# Side-chain choices for a minibinder against a CheW-like domain

A lysine on one strand of the target met the starting binder in two ways, pairing with its backbone and forming a salt bridge with an aspartate. The target was a CheW-like domain-containing protein from Neosynechococcus sphagnicola, possibly a single domain of it, and the binder was an 85-residue helical miniprotein.

Target sequence: MSQDFFYVYLRHSVKMVLPLDRTSEVISLQRGDICPIPGVAASLLGVVNQRGKLLWVLDLSDLLALPAFTTSPGLQDQLTLVVLADTAPTVGQMAVGQSERQLGCVVSALKGILPLEPDQFRGLPQKLSAASKAFLSGMAVIEKSPAAVLNVDAVLAAL

Starting binder: MISEEEIEYAKEVIKDKKKTIKELKKLLAGMAEVGFFSADFKDEKQMDDYEDAYDEYYDVLMNGKDLDKKKLLKILDKMVEILNN

Modelled complex:
């Protein structure tokens, strides 16, 4: 039985898939709307006001320690965020004072939504950086080429 | 980024005398991961051959306290050869 995934590009056209059922929305926003917070991990760009609530913004390329060489400047003023959530929440069930963790994750491009069959998934290569081992759960083979599979629980837990 | 360009840049990084060995290993490992996950392979055999070279490269890169630059450069050449076949 196939499951749907967002298919995204990170820095340097690194391919990644994210489980669709672990996302709440896709947001387009201006880089200037992000308020940087001093003293947090470098991959956390800051917070943005999203419809009256604060949303943390994480750069997935920085989280995975993808090298920043050759800059086509990531000088795009407009950013694409895929918002991760703990569960598929029902808004009316959330009590005041309880928070459902949401995290806006910057990607370089949203390529679309793909159904992936279980036989397209592989385990991670045994040789990976510590960041990739911590935040990836596997790889998917799409058109004979690998895409990293994001470990959404690991990313959310690292906040 | 085209994986072949990235491989050529890695050869320049291996020759960089200003970085510590630890810094070079971290940068080269990240570049190798980018290379694997950004590449487009023509078939699964090409992907499997590249992954084998990638695993060898990573293992050589991380073993020992120094860089085996000659062996790393040789494996990078093998990666280019695989991508061009």
């Amino acid at each position: 039985m196939s499951q749907d995934f967002f298919y995204v590009y990170l820095r340097h056209s690194v391919k990644m898939v994210l489980p669709l059922d672990r996302t709440s929305e896709v947001i387009s926003l201006q880089r200037g709307d992000i308020c940087p917070i001093p003293g947090v991990a470098a991959s956390l760009l800051g917070v943005v006001n999203q419809r009256g609530k604060l949303l943390w913004v994480l750069d997935l390329s920085d989280l995975l320690a993808l090298p920043a060489f050759t800059t086509s400047p990531g000088l795009q003023d407009q950013l694409t965020l895929v918002v991760l959530a703990d569960t598929a929440p029902t808004v009316g069930q959330m009590a005041v004072g309880q928070s459902e963790r949401q995290l806006g994750c910057v990607v370089s491009a949203l390529k679309g939504i793909l159904p992936l069959e279980p036989d397209q998934f592989r385990g991670l290569p045994q040789k990976l950086s510590a960041a990739s081992k911590a935040f990836l759960s596997g790889m998917a083979v799409i058109e004979k080429s690998p895409a990293a599979v994001l470990n959404v629980d690991a990313v959310l837990a690292a906040l | 980024m085209i994986s072949e360009e990235e491989i050529e840049y890695a050869k320049e990084v291996i020759k960089d005398k200003k970085k510590t060995i630890k810094e070079l290993k971290k940068l080269l490992a990240g570049m190798a991961e980018v290379g694997f996950f950004s590449a487009d392979f023509k078939d699964e055999k090409q992907m499997d051959d590249y992954e084998d070279a990638y695993d060898e490269y990573y293992d050589v890169l991380m073993n020992g306290k120094d860089l085996d630059k000659k062996k790393l450069l040789k494996i990078l050449d093998k990666m280019v050869e695989i991508l061009n076949n």

All structures and changes in binding were computed, and none was checked by experiment. Each variant was made from the best design so far. Residues belong to the binder unless marked as the target's.

## The N-terminus and the central contacts

M1A left predicted affinity essentially unchanged. Neither methionine nor alanine made steady contact with the target, and the substitution was not kept.

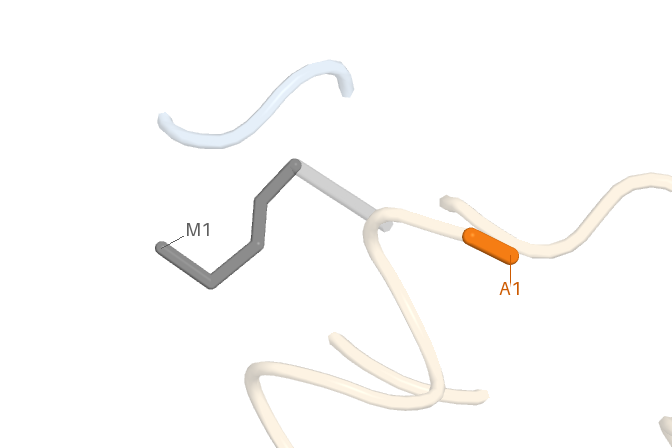
M1A, with the old side chain in gray overlaid on the new in orange; target residues, blue in other close-ups, are too distant to appear. Throughout, dashed lines are the polar contacts of just the one model drawn; the description keeps to bonds found in a majority of the models.

Combining M1I, F37Q and A39W gave a large predicted loss. F37, in helix 2, had rested against target P125, M139, P146, A147 and A148, while its backbone and that of A39 hydrogen-bonded to target K15. The variant could not be placed reliably, so its contacts were unknown. Polar glutamine may have suited that nonpolar surface poorly, but the bulky tryptophan could also have interfered.

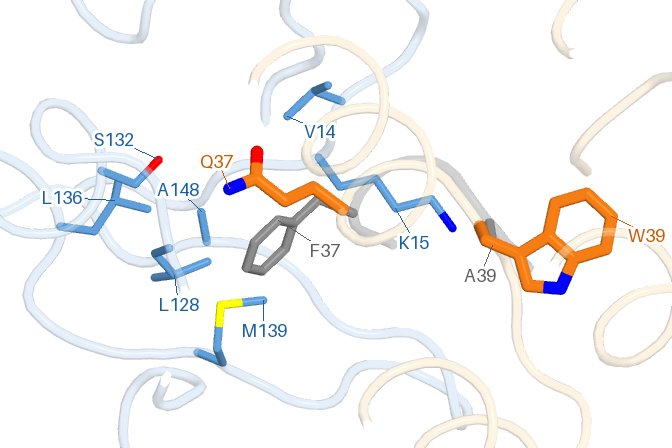
F37Q and A39W, with target residues including V14, K15, M139 and A148.

Predicted affinity fell with M1N, F36L and M47I. Position 1 still made no steady contact. F36 had touched target P125, M139 and P146, whereas leucine reached only the first. In helix 3, I47 retained target V141 and P146 but traded target S145 for K144, and F41 also lost its hold on target S145. Thinner central packing was a plausible cause, despite new contacts elsewhere.

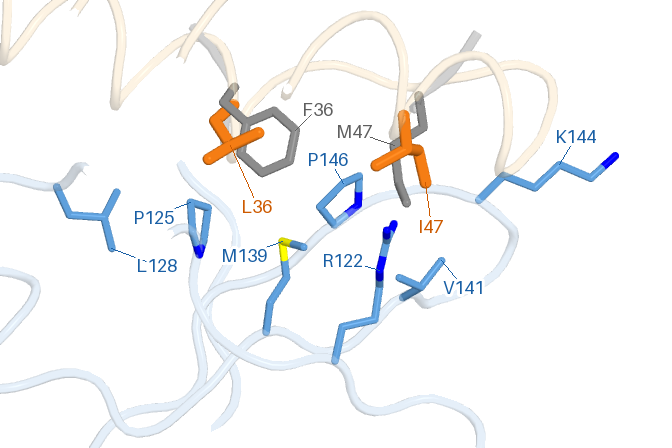
F36L and M47I near target P125, M139, V141, K144 and P146.

The variant with Y9F, F37Q and S38I was predicted to impair binding severely. Previously, Y9 had leaned on target F69, and the S38 backbone had bonded to target K15. No dependable model of the new complex emerged. Sharing F37Q with the earlier large loss made that substitution a suspect, although it was never tested alone.

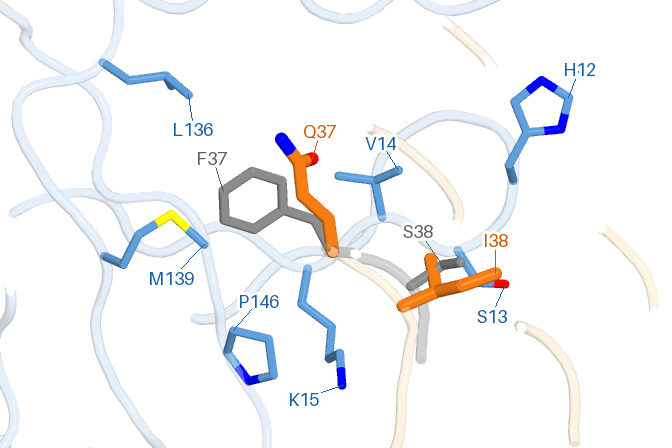
F37Q and S38I beside target H12, V14, K15, M139 and P146.

## The edge around target F69

Y9D, L27K and A39R together made little difference to predicted binding, so the starting design remained the best so far. The charged replacements at 9 and 27 gave up packing against target F69 and P67, respectively, while R39 preserved the backbone bond to target K15. Either those edge contacts mattered little, or new ones, such as E51 against target P125, compensated.

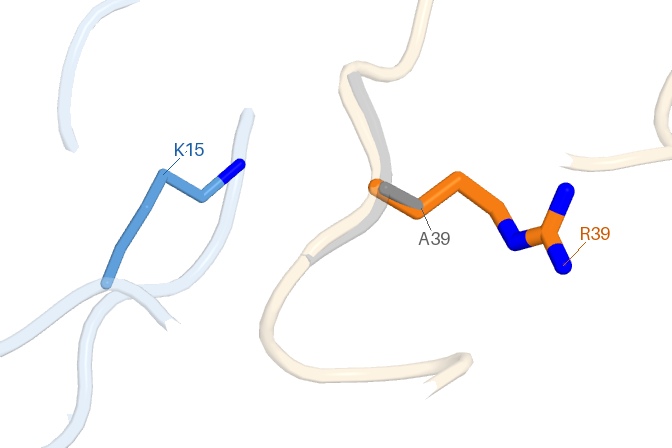
A39R next to target K15.

E6M brought a predicted gain. Glutamate at this helix 1 position had touched target F69; methionine lay against both target H12 and F69, and L27 now reached target F69 too. A flexible, uncharged side chain probably suited these rings better than a carboxylate did. E6M was carried forward.

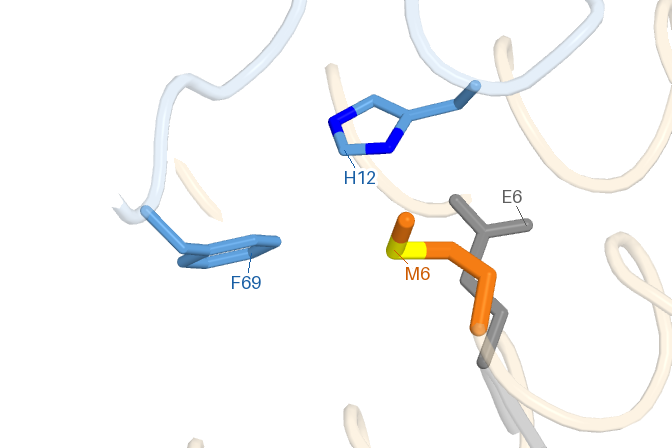
E6M with target H12 and F69.

## The central surface and the loop around target K127

With F37L, predicted affinity held steady. Leucine gave up the ring's contacts with target M139, P146, A147 and A148, but settled against target V14 and maintained the backbone pairing with target K15. An aromatic ring therefore seemed dispensable here, though the best design so far retained F37.

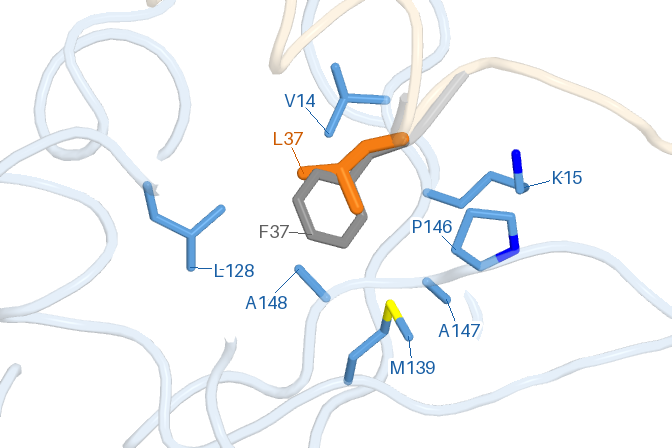
F37L among target V14, K15, M139 and P146 through A148.

Y50Q, Y54H and D55N, all in helix 3, were jointly predicted to improve binding. Position 50 had no steady contact before or after. H54 kept tyrosine's hydrogen bond to the backbone of target K127 but lost its packing there. N55 added hydrogen bonds to the backbone of target Q126 and K127, and elsewhere D48 formed a salt bridge with target R122. Unlike aspartate, asparagine can donate side-chain hydrogen bonds, which may have helped, but its contribution was not isolated. All three substitutions were carried forward.

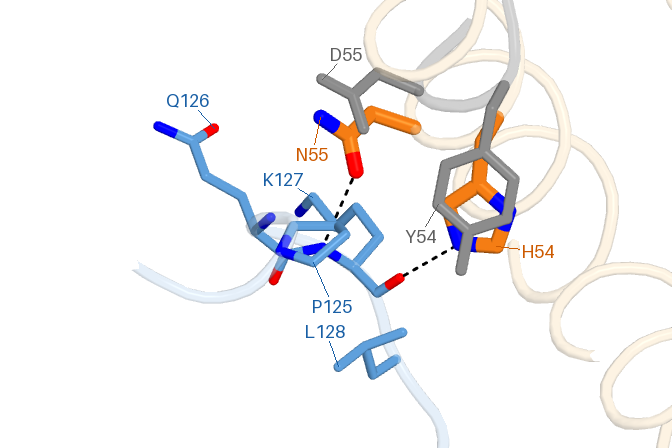
Y54H and D55N along target P125, Q126, K127 and L128.

E44K produced no appreciable predicted change and was left behind. Glutamate had only grazed target V141 and K144. Lysine came near the similarly charged target R122, apparently at little cost.

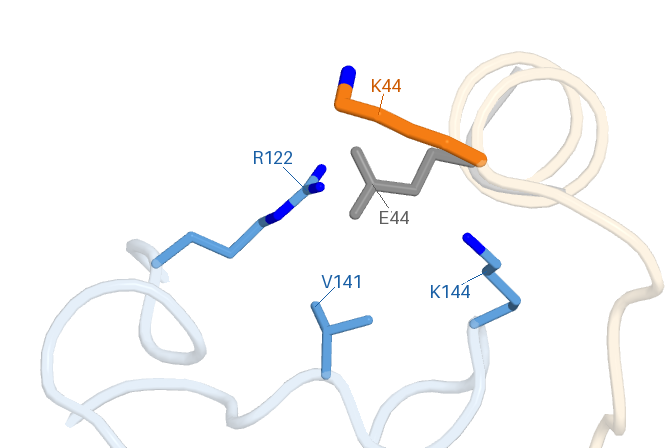
E44K near target R122, V141 and K144.

Predicted affinity fell sharply with F37I, E51A and D59R. Like leucine before it, I37 shifted to target V14, but it lost the backbone-to-backbone pairing with target K15 while retaining a hydrogen bond to that residue. A51 no longer touched target P125, and the charge reversal at 59 removed a salt bridge to target K127. The bridge from D48 to target R122 also disappeared. Both altered backbone geometry and lost charge pairs could have contributed.

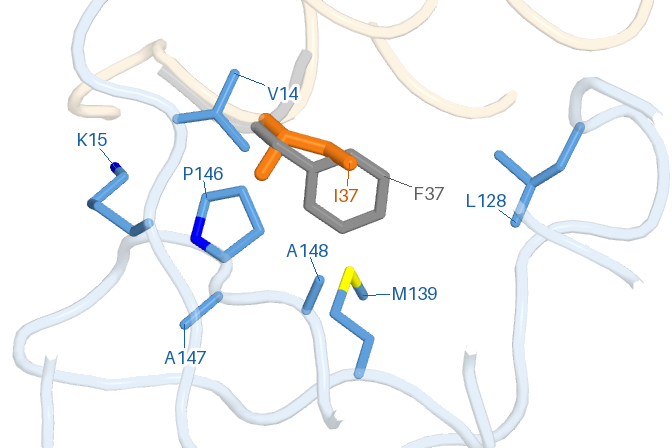
F37I with target residues including V14, K15, M139 and P146.

## The rings against target P146

F41A alone caused a large predicted loss. This loop phenylalanine had covered target S145 and P146. Alanine preserved the backbone hydrogen bond to target S145 but none of the packing, suggesting that the large side chain supplied much of this position's value.

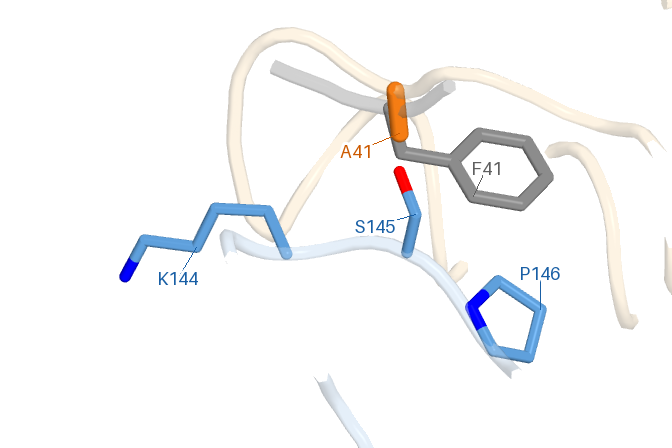
F41A beside target K144, S145 and P146.

I2L, F36H and E44H were together predicted to impair binding greatly. L2 lost isoleucine's contact with target H12, while H44 rested on target K144. H36 touched target P125 and L128, having left target M139 and P146. The F36L variant had lost the same two partners, which hinted that phenylalanine fitted best, although both results involved other substitutions.

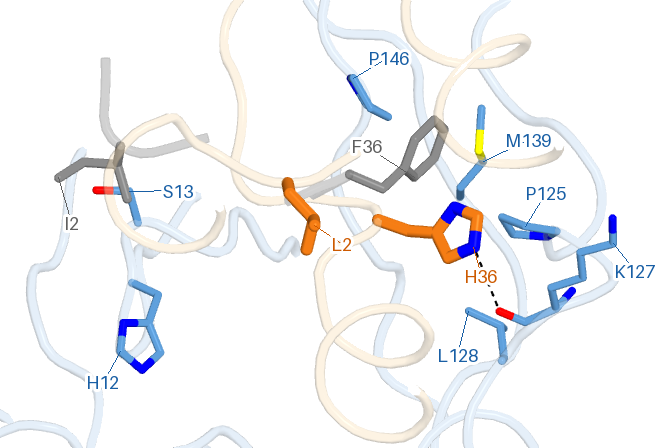
F36H and I2L, with target residues including H12, P125, L128, M139 and P146.

## The flanks of the interface

Tested alone, Y9F left predicted binding about level and was not adopted. Either ring lay against target F69, so the tyrosine hydroxyl appeared to add little.

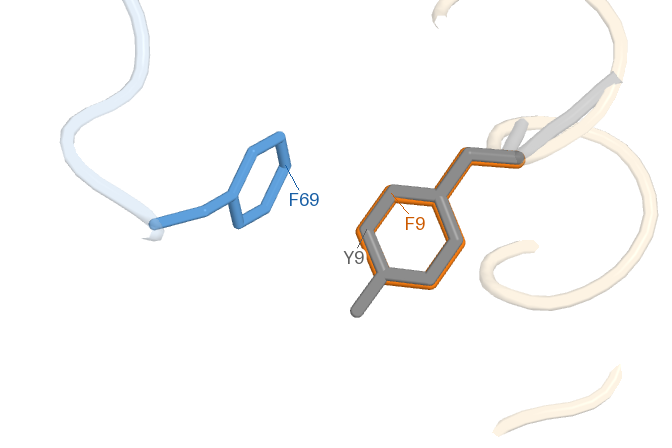
Y9F against target F69.

Predicted affinity scarcely moved with V34A, and valine stayed. It had nestled against target H12, V14 and P67, which alanine merely brushed. The contacts did not explain why losing this packing cost so little.

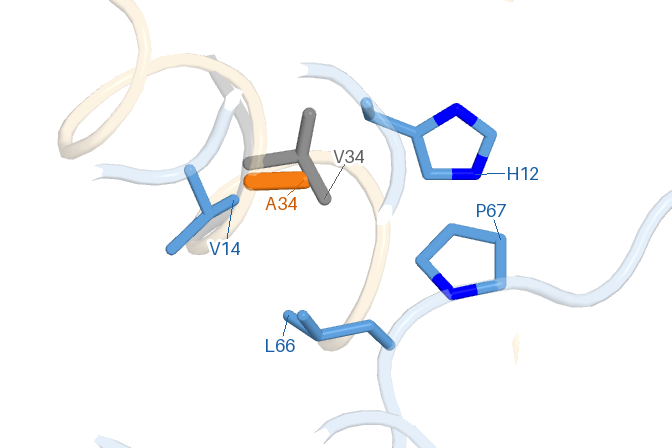
V34A amid target H12, V14, L66 and P67.

A large predicted loss followed M31F, D48E and N55Q. In helix 2, M31 had spanned target P67 and F69; phenylalanine touched only the proline, and neighboring L27 lost both partners. E48 lacked the salt bridge to target R122, whereas Q55 reproduced asparagine's contacts. The rigid ring or the longer acid thus seemed likelier causes than the longer amide, but their effects could not be separated.

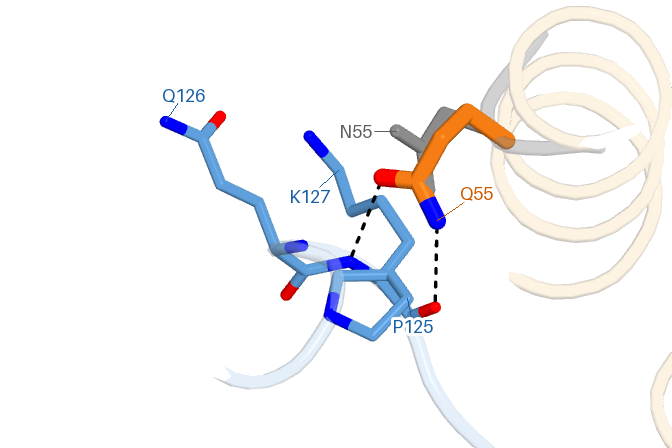
N55Q alongside target P125, Q126 and K127.

## The whole interface

The best design overall carried E6M, Y50Q, Y54H and D55N. It showed a predicted gain over the start, with a confidently modelled interface.

Final binder: MISEEMIEYAKEVIKDKKKTIKELKKLLAGMAEVGFFSADFKDEKQMDDQEDAHNEYYDVLMNGKDLDKKKLLKILDKMVEILNN

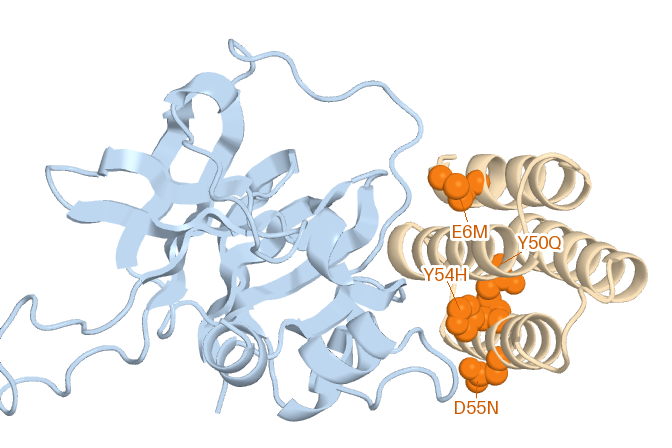
The final complex, with the target in pale blue, the binder in pale orange and the substituted side chains as orange spheres.

The predictions favored a nonpolar center against target P125, M139 and P146. The clearest evidence supported a large side chain at 41, with less direct support for phenylalanine at 36 and methionine at 47. Position 37 accepted phenylalanine or leucine, both of which preserved backbone pairing with target K15.

On one flank, the predictions favored methionine over glutamate at 6, against target H12 and F69. On the other, they favored Q50, H54 and N55 as a set, with hydrogen bonds to the target loop's backbone, accompanied by D48 and D59 facing target R122 and K127. Positions 1, 9, 34 and 44 tolerated the single substitutions tried.

The models argued most directly against shrinking F41 to alanine. Combined variants also gave reason to avoid glutamine or isoleucine at 37, leucine or histidine at 36, phenylalanine at 31, and changes that broke the helix 3 salt bridges.